# Fitting a nanobody to a DUF2917 domain

How does a binder grip a surface of strands where acidic and basic side chains lie close together, with little hydrophobic surface among them? Polar groups give up water when they are buried, so they need well-placed partners in return. That was the problem posed by our target, a bacterial DUF2917 domain-containing protein.

The target sequence: MSIDAHPGKAPLAPPAPRAWGSLVADRQTSQVLRLVLADRSVSFPIGELKRWEHIAGGQESLIIQTSREIVTVEGQHLTEVRQALDDVRLCELRSPATKATARTGPVVRRITIEPA

The starting nanobody: QVQLQESGGGLVQPGSSLRLSCAASGFTIGEYNMHWVRQAPGKGPEWVSIIEGRSGTINYATSVKGRFSISRDNPSKTLYLQMNSLRPEDSAVYYCARVPITYPEEVIRLFNLNYRGQGTQVTVSS

Here is the predicted structure of the unmutated complex.
């Protein structure tokens, strides 16, 4: 079915899903960050995210302060996650990560949410 | 004010058992990752065990697995470490700590910078 009257370029294939999370489309900003945990999902409106700190090293963490909770993300290669937060493009972060064959990029092993 | 206070240490013979207690105040203990960390004289600190807050998931250092048991009683705001089959190498000051990190190496780096108690001495000698 062609829904446009202009037969032009085929749509680009969607990018492969990231095992660790999702970003909004380029030049857009996220409205919500959803944390997908083993037993629940927790959503924060973006305005609730007050500060985040990436602690680099062999085993990395990303500490996200919200209005009422502290979110601790543990993993490896978390620079891309931190950059997605900086750019206001991160809309979903998953732990444990879905099974994937990717050999590079962020690995999120644990997300801990505790009251501030 | 968040406070932690350890108790239950003492001088015991090898093979003995002890139960350490950690009294918590100022927070709901079952909502936070809680750890035991020990430090022997002249050595760096060693992570011993975790109980995760919401999930209740428990892990141990290989040096104590099968002999030590972590538990908590959320209504009394108390964390416990049951130590069985004690050995001389278990001699240390034992600390409880509230640290959100689950990696043992990072817990060791952070526990003095997070909430922890003053420690309780365990000495195992003949």
């Amino acid at each position: 079915m062609s829904i446009d009257a202009h037969p032009g370029k085929a749509p680009l294939a969607p990018p492969a899903p990231r095992a660790w999370g999702s970003l909004v489309a380029d030049r857009q900003t996220s409205q919500v960050l959803r944390l997908v945990l083993a037993d629940r999902s927790v959503s924060f409106p973006i305005g609730e995210l007050k500060r985040w700190e990436h602690i680099a090293g062999g085993q990395e963490s990303l500490i996200i302060q919200t209005s009422r909770e502290i979110v601790t993300v543990e993993g490896q290669h978390l620079t891309e996650v931190r950059q997605a937060l900086d750019d206001v493009r991160l809309c979903e972060l998953r732990s444990p990560a879905t099974k994937a064959t990717a050999r590079t990029g962020p690995v999120v092993r644990r997300i801990t949410i505790e009251p501030a | 004010q968040v406070q932690l206070q350890e108790s239950g240490g003492g001088l015991v013979q090898p093979g003995s058992s002890l139960r350490l207690s950690c009294a918590a105040s100022g927070f709901t203990i079952g909502e936070y990752n809680m750890h035991w960390v020990r430090q022997a004289p002249g050595k760096g600190p060693e992570w011993v065990s975790i109980i995760e807050g919401r999930s209740g998931t428990i892990n141990y250092a290989t040096s104590v697995k099968g002999r030590f048991s972590i538990s908590r009683d959320n209504p009394s705001k108390t964390l416990y470490l049951q130590m069985n089959s004690l050995r001389p190498e278990d001699s240390a000051v034992y600390y409880c700590a509230r640290v959100p990190i689950t990696y043992p190496e990072e817990v060791i780096r952070l526990f003095n910078l997070n909430y922890r108690g003053q420690g309780t001495q365990v000495t195992v000698s003949s």

Every structure and outcome here was computed, and nothing was measured. Numbering runs sequentially along each chain, without an antibody scheme.

At the start, the binder's CDR1 lay against target E114 and P115, CDR2 faced target R40 and R110, and CDR3 gathered around target E74. Each candidate was made from the running best and compared with it.

## Y32R+T102E

Should the binder carry Y32R+T102E, the prediction went, its affinity would fall steeply. In CDR1, Y32 had rested against target E114 and P115 and hydrogen-bonded to the P115 backbone. In CDR3, T102 had bonded to target E74 through both backbone and side chain. The candidate could not be placed reliably. A glutamate beside E74 might be repelled, but we could not apportion blame between the mutations.

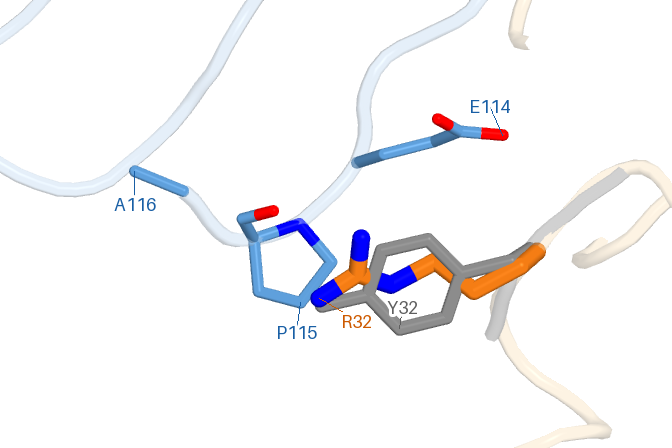
Y32R laid onto the earlier pose, with the old side chain gray, the new one orange, and target E114, P115 and A116 blue. Each close-up shows one of several predicted models, with close polar atoms joined by dashes; only those that persist from model to model count as bonds in the text.

## E106K

The modelled interface after E106K was plausibly far less stable. E106, in CDR3, had only grazed target Q59, yet reversing its charge left no dependable binding arrangement. So faint a contact did not explain the loss.

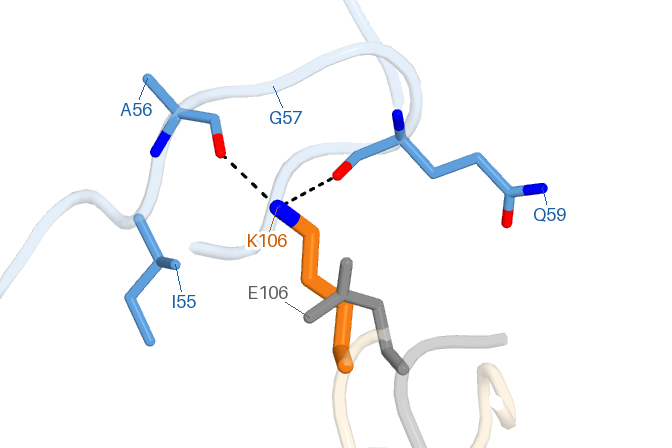
E106K with target I55, A56, G57 and Q59.

## Y32D

With Y32D, the binder was predicted to bind much less avidly. No convincing complex emerged. Aspartate probably could not replace the broad ring lying against target E114 and P115, and it would bring a negative charge toward E114.

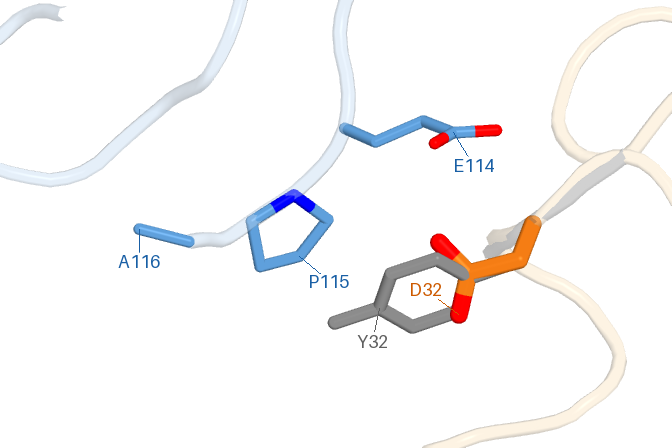
Y32D laid onto the earlier pose, with target E114, P115 and A116.

## T102V

For T102V, the computed affinity showed a large decline from the running best. Valine is about the size of threonine but has a methyl in place of the hydroxyl that had bonded to target E74. The binder lost its defined position, suggesting that this hydroxyl mattered.

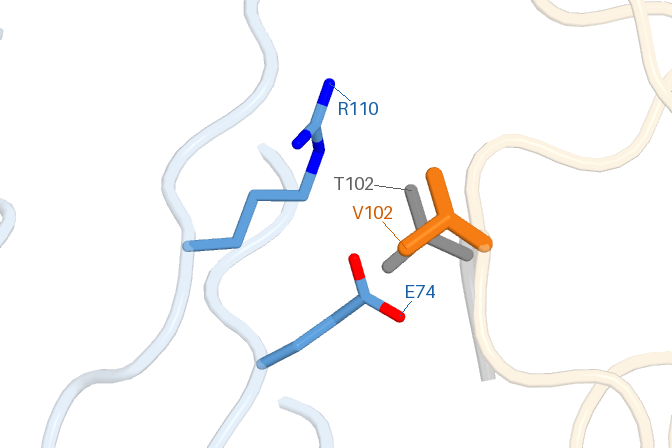
T102V with target E74 and R110.

## E31F+N33Y

Predicted binding with E31F+N33Y worsened sharply. In CDR1, E31 had leaned on target P115, and the backbone of N33 had hydrogen-bonded to target E114. With the aromatic replacements, placement became uncertain. Perhaps their bulk crowded the loop, though either mutation could have been responsible.

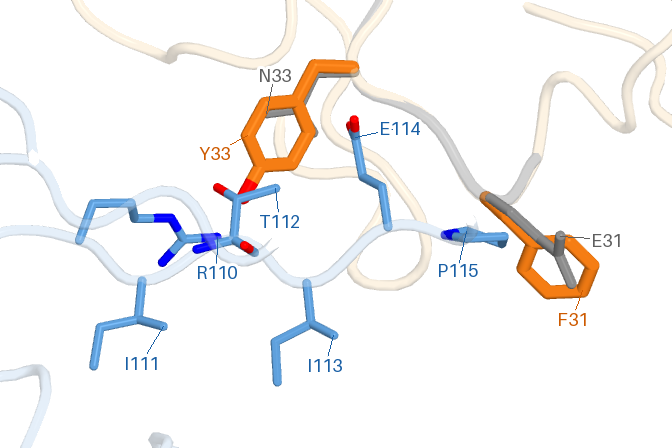
E31F+N33Y laid onto the earlier pose, with target R110 through P115.

## N33Q+T102K

N33Q+T102K was predicted to be highly detrimental relative to the running best. It lengthened the amide side chain near target E114 and removed the hydroxyl that met target E74, leaving no trustworthy complex. Lysine might seem a natural partner for glutamate, but opposite charge apparently did not suffice in this pairing.

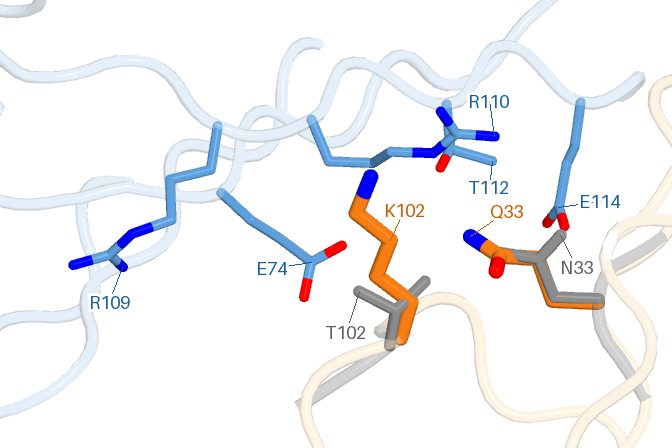
N33Q+T102K laid onto the earlier pose, with target E74, R109, R110, T112 and E114.

## R54H

Should the binder carry R54H, its affinity was expected to fall. R54, in CDR2, had lain against target R40 despite their like charges. Histidine kept that contact and removed the close pairing of charges, which we might have thought helpful. Arginines can stack on one another, however, and that fit may have outweighed the repulsion.

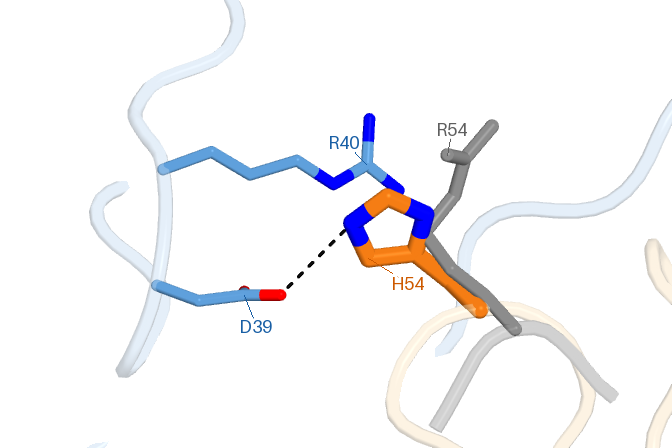
R54H with target D39 and R40.

## R54E

After R54E, the predicted interface looked far less stable. Glutamate could in principle have paired with target R40, but the binder found no settled position. The neighbouring target D39 may have favored a positive side chain, which would also fit the smaller loss with histidine.

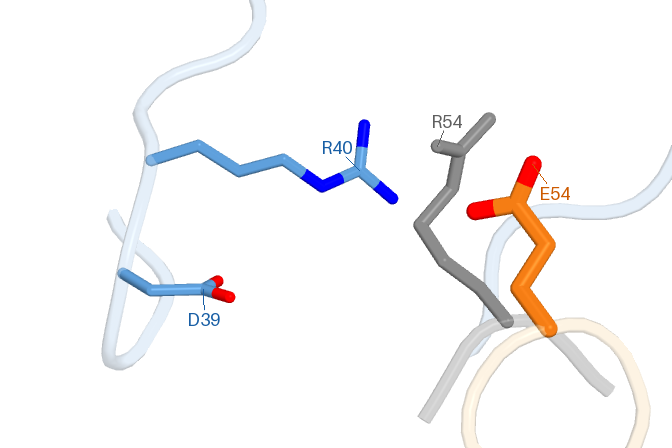
R54E with target D39 and R40.

## I101F+Y103S

With I101F+Y103S, the prediction was that the binder might well bind more avidly, and this candidate became the running best. In CDR3, I101 had touched only target E74, whereas F101 spread across target S61, I63, T72 and E74.

Meanwhile, binder S103 gave up the tyrosine's packing against target Q59 and E74, along with its hydrogen bonds to target R109 and the G75 backbone. It kept its own backbone bond to E74 and gained a hydrogen bond to Q59. A flat ring covering the strands offered a plausible reason for the gain, but neither mutation was tried alone.

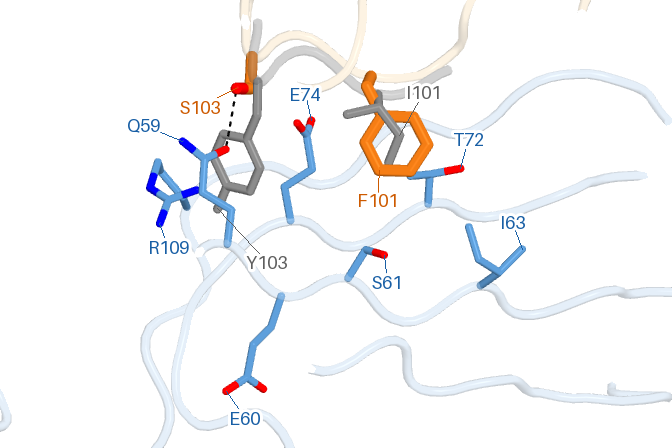
I101F+Y103S with target Q59, S61, I63, T72, E74 and R109.

## Y32R+T102H

The affinity computed for Y32R+T102H fell far below that of the running best. The binder gave up both its ring against target P115 and its hydroxyl toward target E74, and no clear binding mode remained. Earlier single mutations suggested that either loss could have been enough.

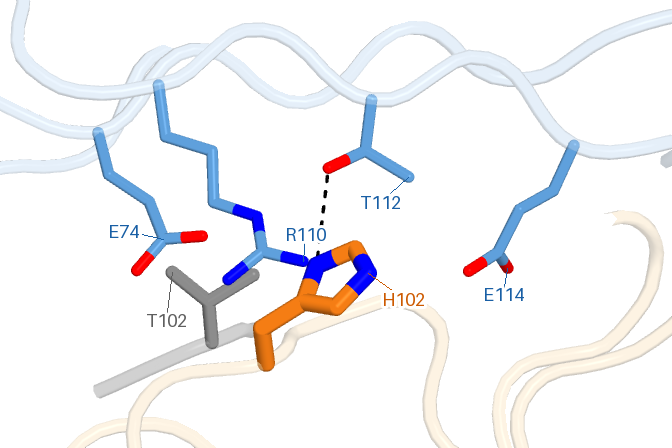
T102H with target E74, R110, T112 and E114.

## T57L

Predicted binding with T57L improved, so it joined I101F+Y103S in the running best. This CDR2 position only brushed target R110, whether it held threonine or the larger, more hydrophobic leucine. The contacts left the gain unexplained.

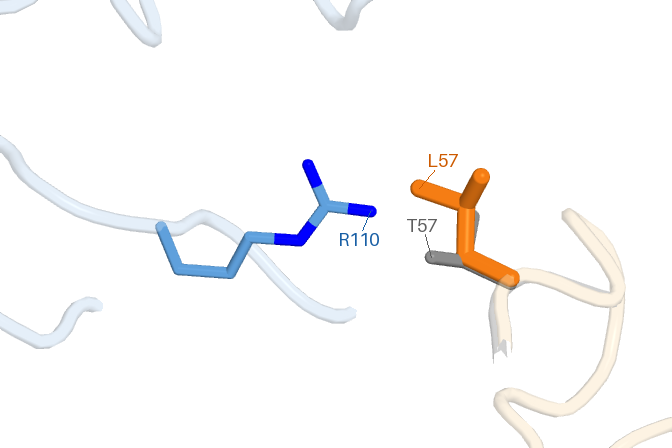
T57L with target R110.

## F101G+L110Q

F101G+L110Q was expected to be very harmful to binding. Glycine removed the ring covering target S61, I63, T72 and E74, and may have loosened CDR3. Binder L110, in the same loop, had made no lasting target contact, though its mutation could have acted indirectly. The resulting complex was too uncertain to interpret.

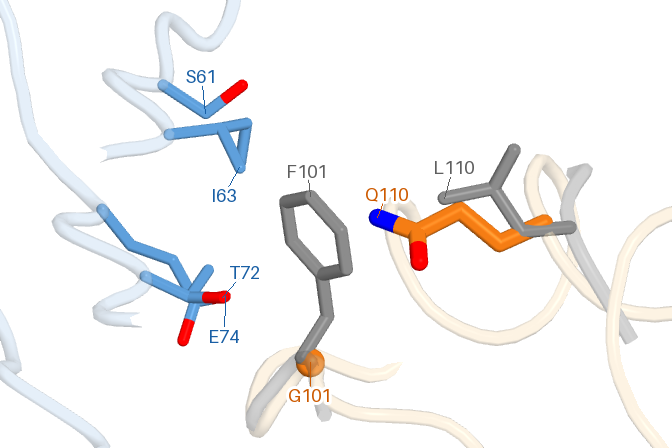
F101G+L110Q laid onto the earlier pose, with target S61, I63, T72 and E74.

## N33Y+E52H

Were the binder to carry N33Y+E52H, its predicted affinity would drop sharply. E52, in CDR2, had formed a salt bridge with target R110, which a mostly neutral histidine would struggle to replace. Tyrosine might also have disturbed the binder's backbone bond to target E114. No reliable placement emerged, and the effects could not be separated.

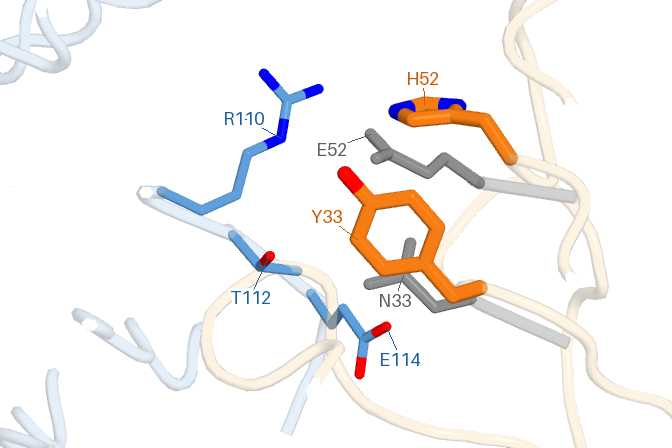
N33Y+E52H laid onto the earlier pose, with target R110, T112 and E114.

## T102M

The modelled interface after T102M was plausibly much less stable. Methionine kept the backbone bond to target E74 but lost the side-chain bond. It also settled against target R110, whose salt bridge with binder E52 disappeared. As with valine, the missing hydroxyl probably hurt, and here the longer side chain may have disrupted a neighbouring interaction too.

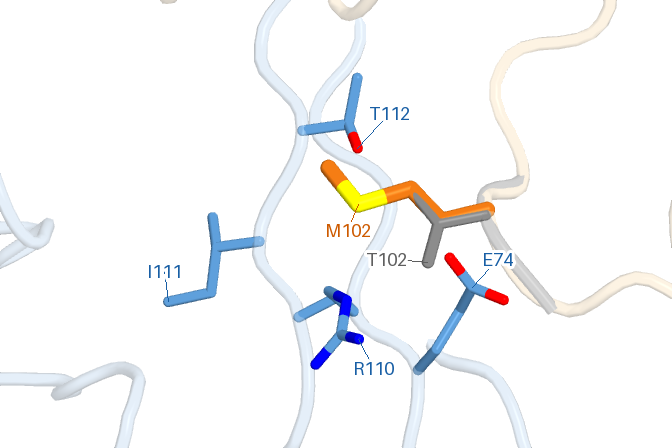
T102M with target E74, R110, I111 and T112.

## Y32L+E105S

With Y32L+E105S, the binder was expected to hold the target far less avidly. Leucine lacked the tyrosine's ring and hydroxyl for meeting target P115, while serine shortened a CDR3 side chain that had hydrogen-bonded to target Q59. The binder's position became doubtful, and either mutation might have contributed.

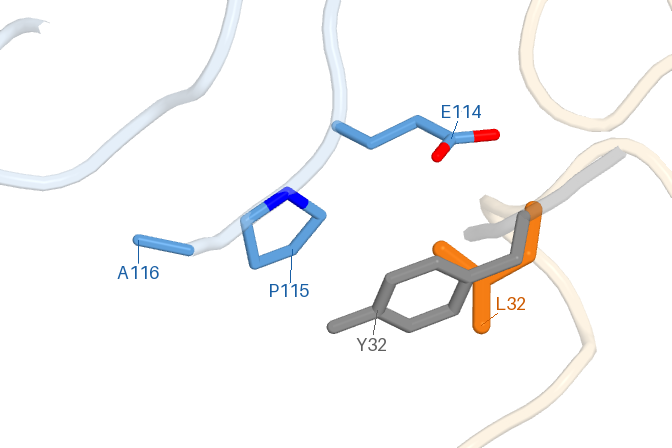
Y32L laid onto the earlier pose, with target E114, P115 and A116.

## F101G+E106I

For F101G+E106I, predicted affinity declined steeply from the running best. Binder G101 scarcely reached target T72 and E74, and binder E105 lost its bond to target Q59.

There were new contacts as well. Binder I106 nestled against target I55 and S61, and binder L110 also met I55. Binder Y32 and R109 hydrogen-bonded to the backbones of target A116 and A56, respectively. These additions apparently could not make up for what the pair of mutations had cost.

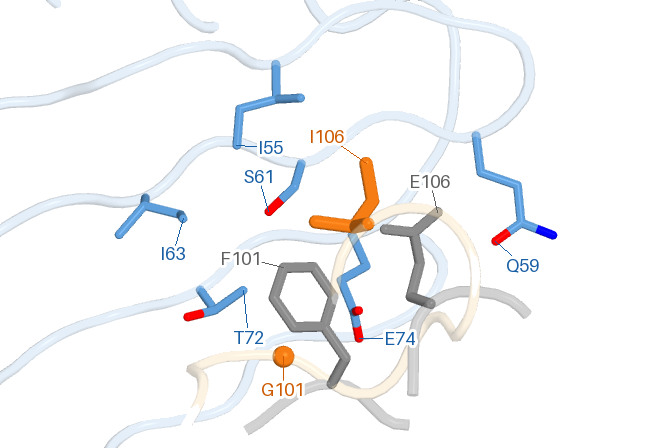
F101G+E106I with target I55, Q59, S61, I63, T72 and E74.

## E31I+E52R

Computed binding with E31I+E52R worsened greatly. The mutations changed the binder residue beside target P115 and reversed the charge facing target R110, leaving no credible arrangement. Turning a salt bridge into a repulsion was a plausible cause, although E52R was not isolated.

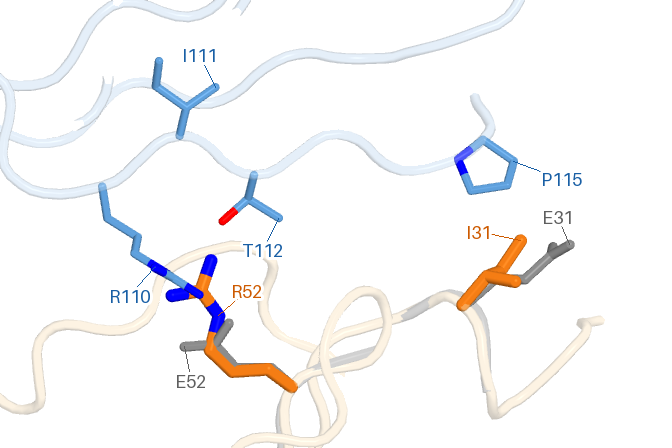
E31I+E52R laid onto the earlier pose, with target R110, I111, T112 and P115.

## What this target wants from a binder

The overall best carried T57L+I101F+Y103S. It was predicted to bind far better than the starting nanobody, and its interface was modelled with confidence.

Its sequence: QVQLQESGGGLVQPGSSLRLSCAASGFTIGEYNMHWVRQAPGKGPEWVSIIEGRSGLINYATSVKGRFSISRDNPSKTLYLQMNSLRPEDSAVYYCARVPFTSPEEVIRLFNLNYRGQGTQVTVSS

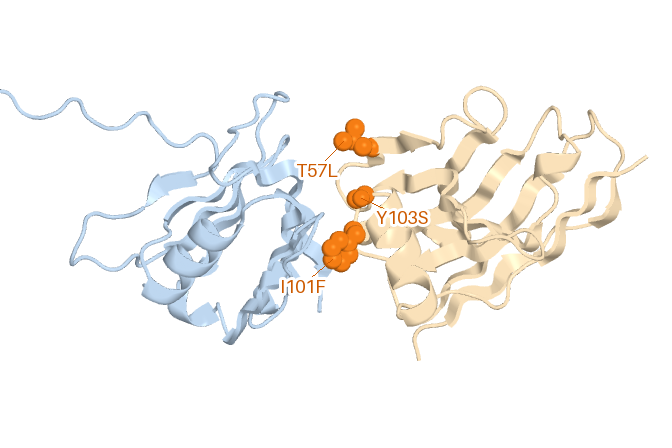
The whole final complex, with the target pale blue, the binder pale orange, and the side chains from T57L+I101F+Y103S as orange spheres.

So what did the predictions favor? In CDR3, they favored a small hydroxyl-bearing side chain at binder position 102, with T102 bonding to target E74 through both side chain and backbone. Around it they preferred, as a pair, aromatic F101 across the target strands and small, polar S103 toward target Q59, which binder E105 also reached.

In CDR1, they favored the ring and hydroxyl of Y32 at target E114 and P115. Binder E31 and N33 contacted the same stretch, but were never mutated alone. In CDR2, they favored arginine at 54 beside target R40 and, for unclear reasons, leucine at 57. The case for acidic E52 opposite target R110 rested on its salt bridge and on paired mutations.

The predictions argued against trading binder T102 for a hydrophobic residue, stripping the rings from binder positions 32 and 101, or reversing the charge at 54 or 106. On this surface, they favored preserving the polar contacts around target E74, R110 and E114 while covering the neighbouring strands more fully.